# Reshaping a nanobody interface with a DUF2218 protein

A histidine on one helix of the target meets two kinds of chemistry at once: the starting nanobody offers it a hydrogen bond from an aspartate and rests two hydrophobic side chains against it. The target is a DUF2218 domain-containing protein from Rhodobacterales, and the site around this histidine is mostly helical. All structures and binding outcomes here come from computational prediction, and none has been measured.

Target sequence: MQGQFRSTGRFSTPNAQKYMVQLCKHFGHKVPAEVEGDAGQVTFGMGLAQMQSDDQALTVVLSGDSGEAVASLQEVIDSHLQRFAFREEFSGMDWSVVAA

Starting nanobody (VHH) sequence: EVQLVESGGGVVQPGRSLRLSCAASGFSLDSYFMHWVRQAPGKGLEWIGNIDIFGLKKYNPSLKSLVTISRDDSTNTLYLQMNSLRAEDTAIYYCARGYYYGPSGGVTRSYFDYWGKGTLVTVSS

Co-folded model of the target and the binder:
């Protein structure tokens, strides 16, 4: 019974791994978070974020049990990433439409 | 059972400050977006602001300088600090549990899965 609703977001940046590590460390103060190489994962109460970084982009796949949960996680990612990526004029990841 | 109980309302003079409390039971406040919403007499619901699961706060831009939301995880209590109160701040104040909704102006009760009973604040000379 894993979350059936998903959204994938992409942020084009040469600093993807740095931001991924910052996000995982930040969230890890309250929820399980792991980083291994260019991959990261955060287990929120309302769903899961799976992150991948490379030289060109940070990709985040969100999953959850409802569209509202995934939409809330989109906002959590965007609002907290903005704090790290303010110098790049970050205004949100390019999220796919939340779909089951 | 999930319950939300607001307290701290009452009659206050204009210009004064007031802190409202929302005691939560049946769940942990830090697992949900928690919101403050108010309804003035004869008006619709007005979103005041929220706090996300990590403590990041967002506010209605028209109220941002007058209010502060906080949370005490050890007592599972949500707070609304209101400063420089005005007659137009007279309303029933509710805490509500839910998810993120966009920053658009209107809110409805269906945006939230649990509501408190509300606490009345009257700002009067």
């Amino acid at each position: 019974m894993q979350g059936q609703f998903r959204s994938t977001g992409r942020f084009s940046t040469p600093n993807a791994q740095k931001y991924m590590v910052q996000l995982c460390k930040h969230f890890g103060h309250k929820v399980p978070a792991e980083v291994e190489g260019d991959a990261g994962q955060v287990t929120f109460g309302m769903g899961l974020a799976q992150m991948q970084s490379d030289d060109q982009a940070l990709t985040v796949v969100l999953s959850g049990d409802s569209g509202e949960a995934v939409a809330s996680l989109q906002e959590v990612i965007d609002s907290h990433l903005q704090r790290f990526a303010f110098r790049e004029e970050f205004s949100g990841m390019d999220w796919s439409v939340v779909a089951a | 059972e999930v319950q939300l109980v607001e307290s701290g309302g009452g009659v206050v003079q204009p210009g004064r400050s007031l802190r409202l409390s929302c005691a939560a039971s049946g769940f942990s406040l830090d697992s949900y977006f928690m919101h403050w919403v108010r309804q003035a007499p004869g008006k619709g619901l007005e979103w005041i602001g929220n706090i996300d699961i990590f403590g990041l706060k967002k506010y209605n831009p028209s109220l941002k300088s007058l209010v502060t939301i906080s949370r005490d995880d050890s007592t599972n209590t949500l707070y609304l600090q209101m400063n420089s109160l005005r007659a137009e701040d007279t309303a029933i104040y509710y805490c509500a549990r839910g998810y993120y909704y966009g920053p658009s102006g209107g809110v409805t009760r269906s945006y939230f899965d649990y509501w408190g009973k509300g606490t009345l604040v009257t700002v009067s000379s």

Numbering runs sequentially along each chain and follows no antibody scheme.

The histidine is H80, and its partners are D52, F54 and L56 in CDR2, the second of the nanobody's three binding loops. Binder F33 in CDR1 lies against target S72 and V76, while Y99 and Y100 make the CDR3 contacts. Salt bridges link binder D30 and D73 to target K30, and binder K58 to target E75.

Each variant is made from, and compared with, the working design, meaning the best sequence so far. At first, that is the starting nanobody.

## S31→D and L56→I

What S31→D and L56→I produce is weaker predicted binding. Binder S31 only grazes target M46, while L56 rests on target S79 and H80. Aspartate brings a charge near a nonpolar methionine, and isoleucine branches closer to the backbone than leucine does. Either could disturb the fit, but the variant cannot be placed reliably on the target, so its contacts are unknown. Neither substitution is kept.

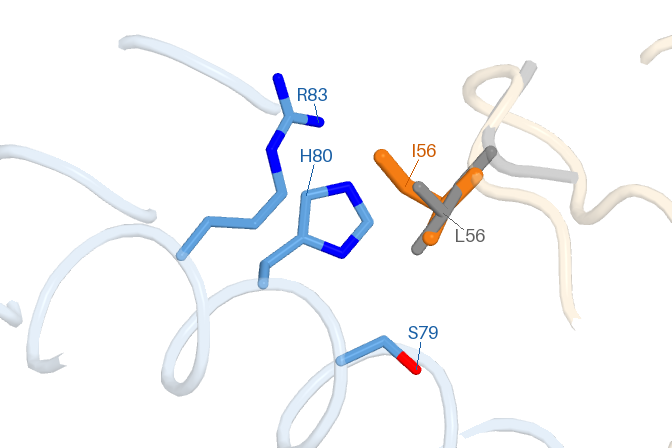
L56→I, with the old side chain in gray, the new one in orange, and target S79, H80 and R83 in blue. These views use one predicted model apiece and draw its polar contacts as dashes; the text goes by what most predictions agree on, which may be fewer bonds.

## F54→Y and Y99→F

Assessed with F54→Y and Y99→F, the binder is predicted to fall far short of the working design. Binder F54 sits among target F27, K30, V31, F44, V76 and H80, a largely nonpolar pocket where an added hydroxyl may lack a partner. Binder Y99, which lies against target M46, E68 and A69, loses its hydroxyl. No dependable complex emerges to show which change matters more.

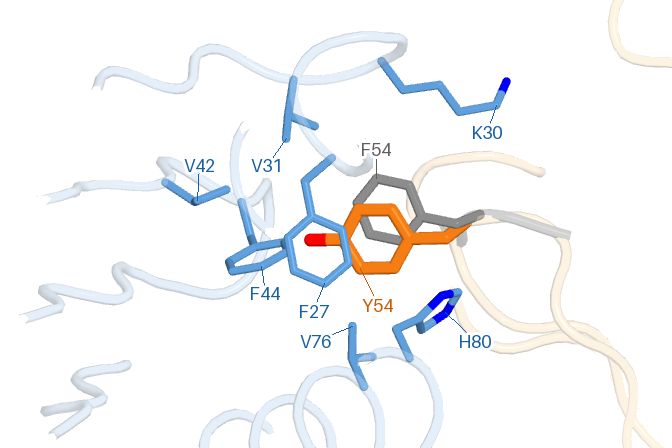
F54→Y overlaid on the earlier design's pose, among target residues including F27, F44 and H80.

## F33→I and G106→Y

Modelling F33→I with G106→Y suggests much poorer binding. The ring of binder F33 covers target S72 and V76, and isoleucine offers a smaller, less flat surface. Binder G106 has no steady contact, though replacing a flexible glycine could reshape CDR3. Both explanations are tentative because the variant's position on the target is uncertain.

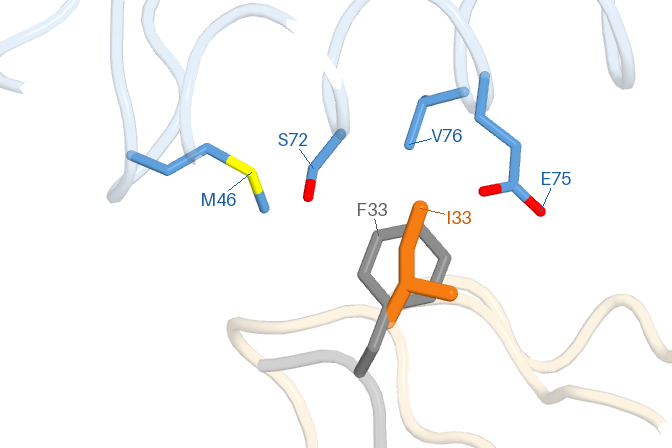
F33→I beside target M46, S72, E75 and V76.

## F33→W and Y100→R

F33→W and Y100→R together produce much weaker predicted binding, with no trustworthy arrangement of the two proteins. Tryptophan may crowd the space over target S72 and V76. Binder Y100 leans on target S72 and E75 and has a backbone hydrogen bond to that serine. Arginine could in principle pair with the glutamate, but it gives up the aromatic ring.

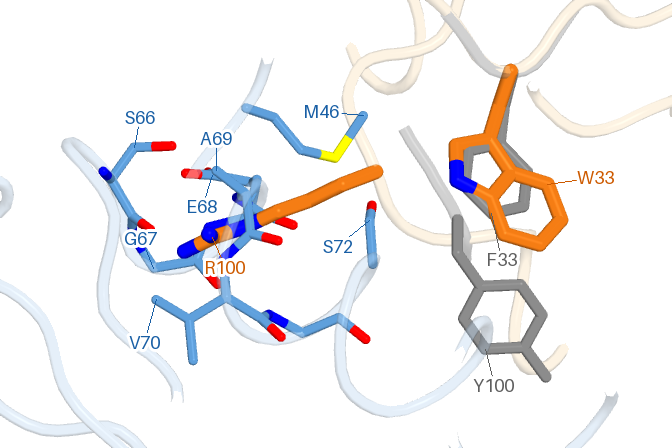
Y100→R and F33→W on the earlier design's pose, near target M46, E68, A69 and S72.

## F54→Y and L56→K

With F54→Y and L56→K, the binder is expected to underperform the working design by a wide margin. The hydroxyl again faces the pocket around target F27 and F44, and a charged side chain replaces the leucine on target S79 and H80. The new contacts are unresolved, but burying either polar group would plausibly cost it favorable interactions with water.

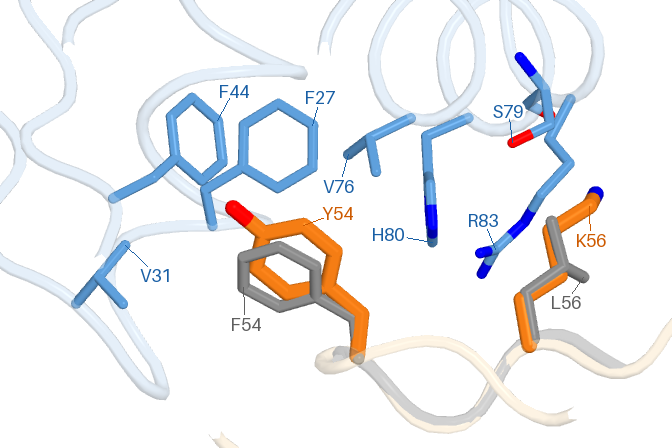
F54→Y and L56→K on the earlier design's pose, with target F27, F44, S79 and H80.

## D30→N and F54→G

Scoring D30→N with F54→G points to far poorer predicted binding. Asparagine lacks the charge that binder D30 uses to pair with target K30, and glycine has no side chain to fill the pocket occupied by binder F54. The variant finds no convincing placement, and either loss could contribute.

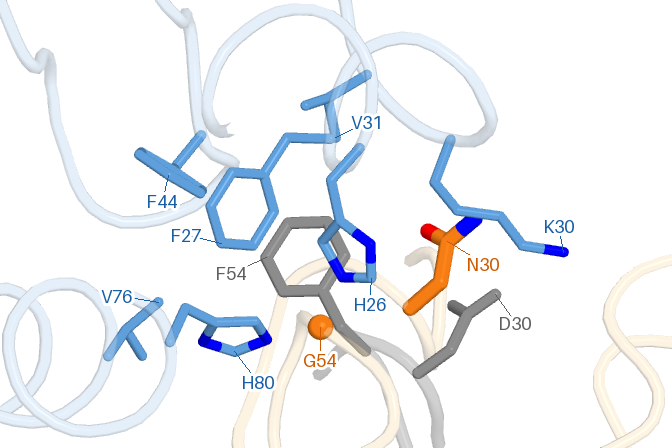
F54→G and D30→N near target H26, F27, K30 and F44.

## F33→Y and Y99→L

What comes of F33→Y and Y99→L is a large drop in modelled binding. The first adds a hydroxyl to the ring over target S72 and V76. The second shortens the side chain spanning target M46, E68 and A69. Added polarity and lost reach are both possible causes, with no reliable structure to decide between them. The starting nanobody remains the working design.

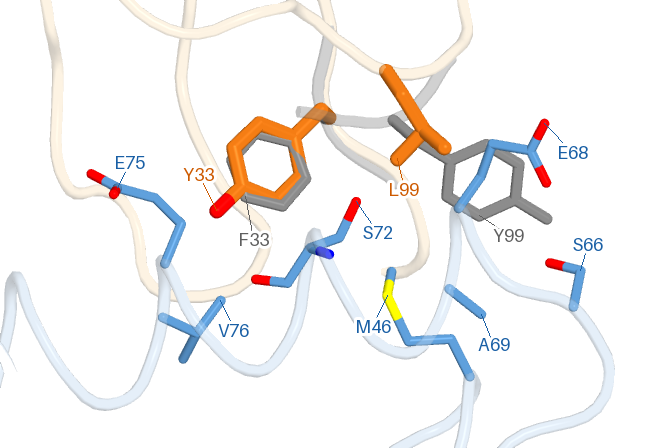
Y99→L and F33→Y on the earlier design's pose, facing target M46, E68, A69, S72 and V76.

## I53→M and F54→I

Assessed with I53→M and F54→I, the binder is predicted to outperform the working design. Binder I53 only brushes target K30, F44 and M46, whereas the longer, more flexible methionine settles against target M46 and V76. Binder I54 keeps target F27, K30, F44 and H80 as partners, gains H26, and gives up V31 and V76.

The two neighbors may share the hydrophobic surface more effectively, though neither can be credited alone. The gain comes despite the loss of the salt bridge between binder D30 and target K30. Both substitutions enter the working design.

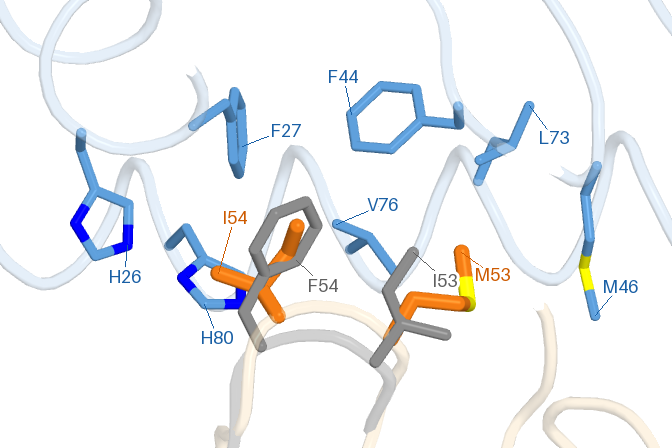
F54→I and I53→M among target F27, F44, M46, V76 and H80.

## Y99→D and Y100→N

Modelling Y99→D with Y100→N suggests far poorer binding and leaves the binder's placement in doubt. Between them, these tyrosines cover target M46, E68, A69, S72 and E75. Two short polar side chains probably cannot replace that surface, and the aspartate may also be repelled by target E68.

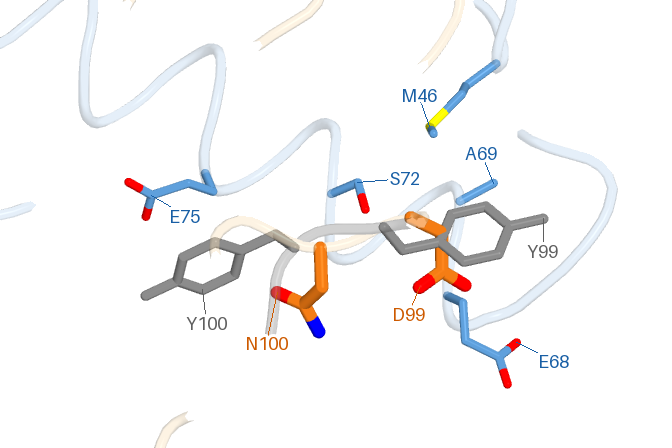
Y99→D and Y100→N on the earlier design's pose, beside target M46, E68, A69, S72 and E75.

## F33→R and M53→I

F33→R and M53→I yield much weaker computed binding. Arginine puts a charge where the binder's ring meets target S72 and V76. Isoleucine, the starting residue at 53, displaces the methionine that reaches target M46 and V76. That valine could thus lose two nonpolar partners, although the complex is too uncertain to confirm it.

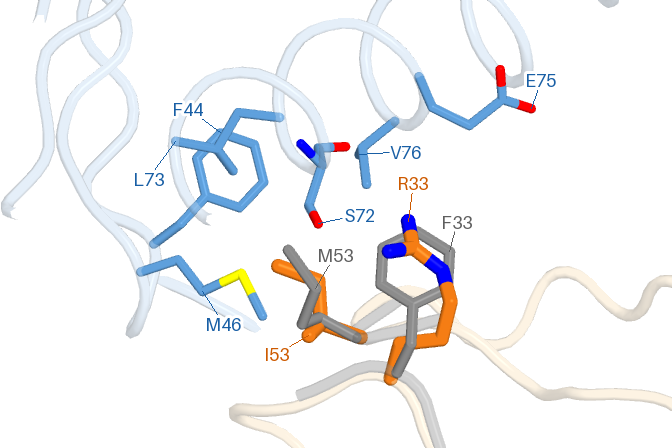
F33→R and M53→I on the earlier design's pose, near target F44, M46, S72 and V76.

## I54→T and G98→E

Carrying I54→T and G98→E, the binder is predicted to trail the working design badly. Threonine branches like isoleucine but is smaller and polar, a likely mismatch for target F27 and F44. Binder G98 makes only glancing contact with target M46, and glutamate adds both bulk and charge there. No clear binding geometry separates these effects.

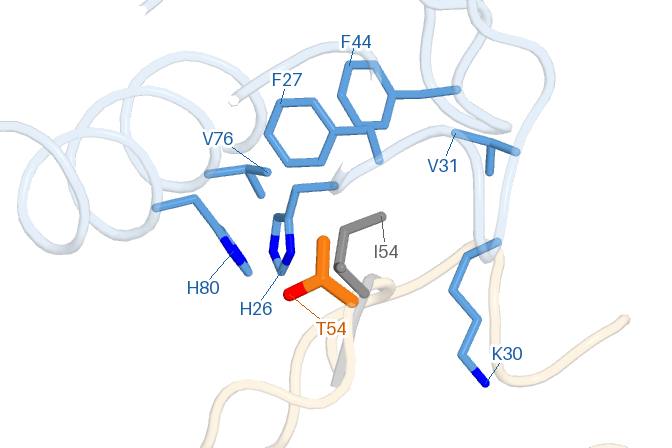
I54→T on the earlier design's pose, with target F27, K30, F44 and H80.

## I54→S and Y101→K

Scoring I54→S with Y101→K indicates much poorer predicted binding, without a credible docked structure. Serine would leave even more of the target's hydrophobic pocket empty than threonine. Binder Y101 has no consistent target contact, so position 54 is the easier explanation, but lysine could act indirectly through the shape of CDR3.

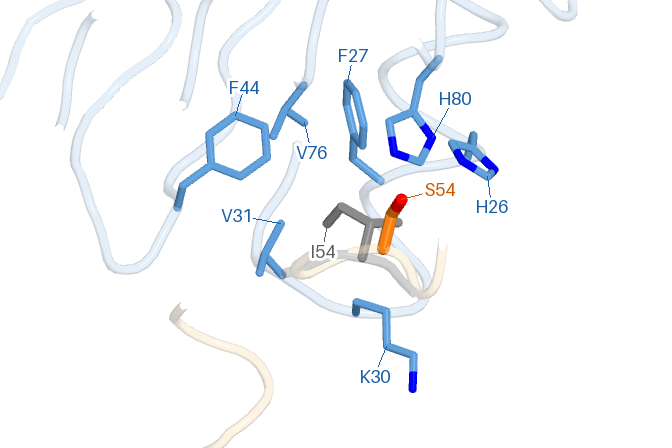
I54→S on the earlier design's pose, among target H26, F27, F44 and H80.

## K58→R and Y99→N

What K58→R and Y99→N produce is far weaker modelled binding. Arginine retains the charge that pairs with target E75, but changes its reach and geometry. Asparagine removes the ring lying on target M46, E68 and A69. Lost packing is a reasonable guess, though the variant's own contacts cannot be established.

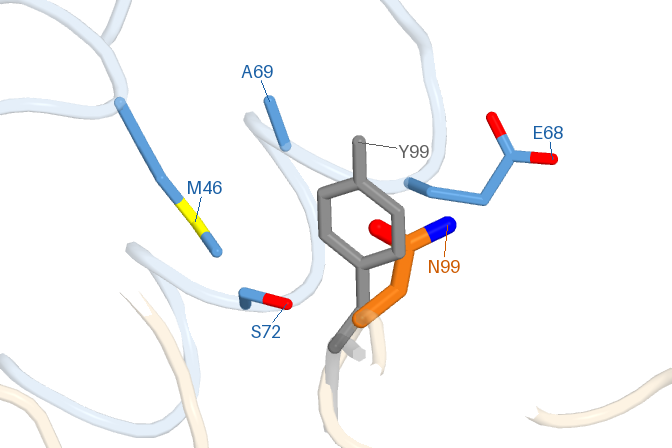
Y99→N on the earlier design's pose, next to target M46, E68, A69 and S72.

## S31→T and L56→K

Assessed with S31→T and L56→K, the binder is expected to do far worse than the working design. Threonine adds a methyl group where binder S31 skims target G45 and M46. Lysine again replaces the leucine against target S79 and H80. The placement is unreliable, but the recurrence suggests that this patch suits a nonpolar side chain.

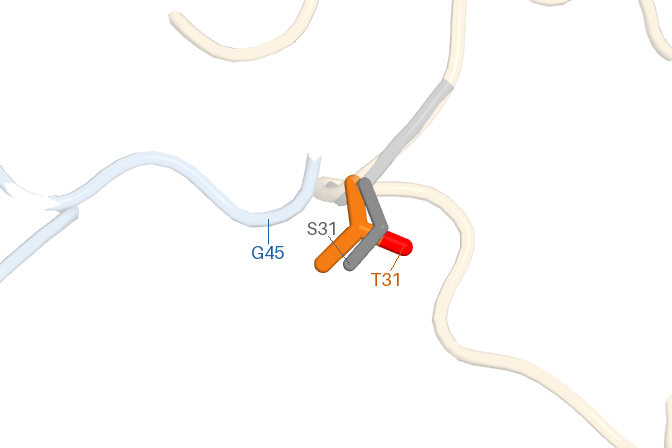
S31→T on the earlier design's pose, beside target G45.

## F33→Y and L56→K

Modelling F33→Y with L56→K suggests much poorer binding, with no well-defined complex. Both substitutions add polarity along the target helix bearing S72, V76, S79 and H80. Each has already appeared in an unfavorable pair, yet neither has been tried alone, so their separate costs remain unknown. The working design still carries only I53→M and F54→I.

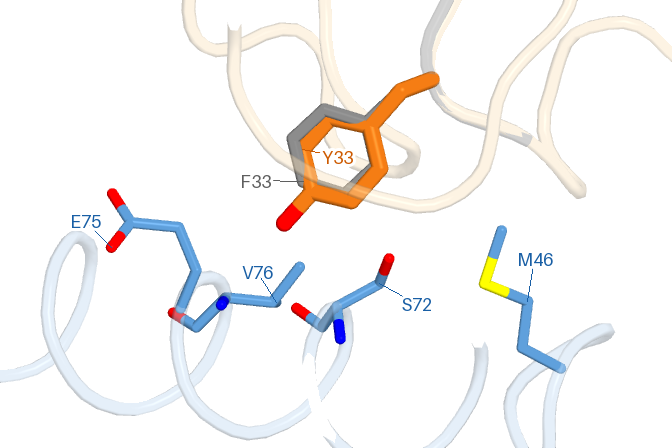
F33→Y on the earlier design's pose, against target M46, S72, E75 and V76.

## K57→A and Y100→W

K57→A and Y100→W produce much tighter predicted binding. Binder position 57 has no steady target contact as either lysine or alanine. Binder W100, like the tyrosine before it, lies against target S72 and E75 and keeps the backbone hydrogen bond to the serine.

These unchanged partners do not explain the gain. The larger indole ring may cover the helix more fully, or removing the lysine may help CDR2 indirectly. Both substitutions join the working design.

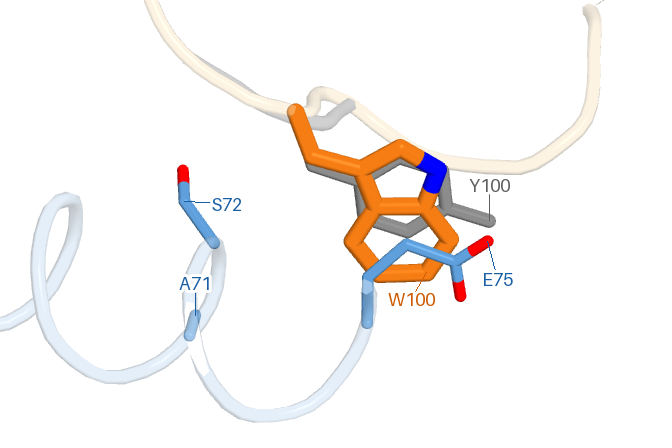
Y100→W beside target A71, S72 and E75.

## I54→F and Y99→I

With I54→F and Y99→I, the binder is predicted to underperform the working design substantially. Phenylalanine retains contact with target F27, K30, F44 and H80 and regains V31 and V76. Binder Y99, which now touches target M46, E68, A69 and S72, gives way to an isoleucine that packs only against E68 and forms a backbone hydrogen bond to S72.

The lost coverage at 99 may outweigh anything gained at 54, or the larger ring may fit less comfortably beside binder M53. Neither substitution is kept.

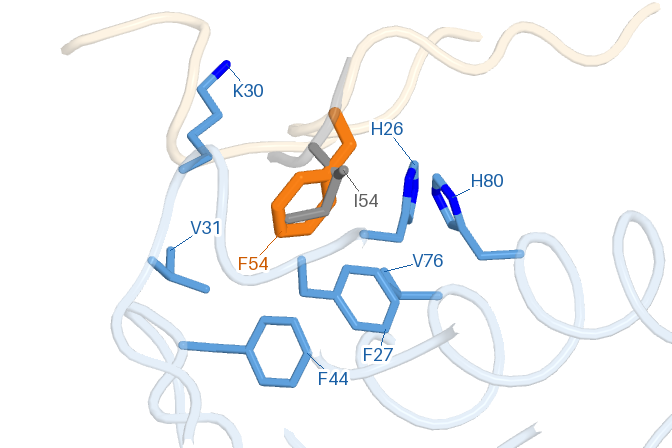
I54→F among target F27, K30, V31, F44, V76 and H80.

## The design with I53→M, F54→I, K57→A and Y100→W

The best design overall carries these four substitutions and is predicted to bind far better than the starting nanobody. Confidence in its modelled interface is moderate.

Final sequence: EVQLVESGGGVVQPGRSLRLSCAASGFSLDSYFMHWVRQAPGKGLEWIGNIDMIGLAKYNPSLKSLVTISRDDSTNTLYLQMNSLRAEDTAIYYCARGYWYGPSGGVTRSYFDYWGKGTLVTVSS

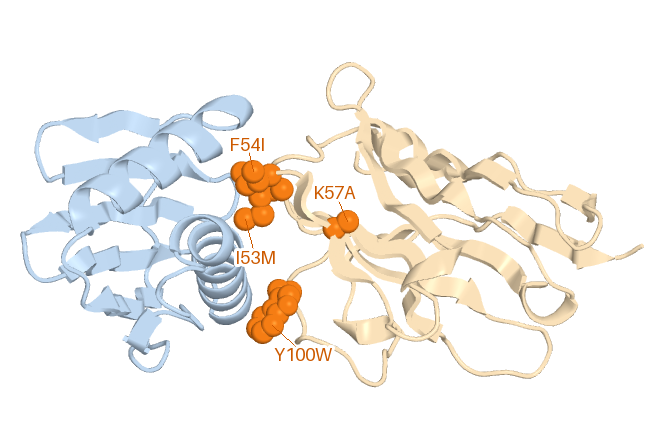
The whole final complex, with the target in pale blue, the binder in pale orange, and the side chains that differ from the start as orange spheres.

## What this target wants from a binder

The predictions favor a hydrophobic CDR2: methionine at 53 against target M46 and V76, isoleucine at 54 in the pocket of target F27, K30, F44 and H80, and leucine at 56 on target S79 and H80.

They also favor aromatic rings in the other loops. Binder F33 covers target S72, E75 and V76, and binder Y32 touches target M46. In CDR3, Y99 spans target M46, E68, A69 and S72, while W100 rests on target S72 and E75 and retains a backbone hydrogen bond.

Polar links accompany this packing, from binder D52 to target H80, binder K58 to target E75, and the binder's framework D73 to target K30. Their individual worth is untested, as is the cost of binder R71 sitting near the like charge of target K30.

The predictions disfavor variants with tiny or polar residues at binder position 54, lysine at 56, or nonaromatic residues at 100. Even conservative replacements of binder F33, L56 and Y99 appear only in poorer variants. Because every substitution comes with a partner, these preferences are inferences, but together they point to closely fitted nonpolar and aromatic side chains, with new charges kept out of the packed surface.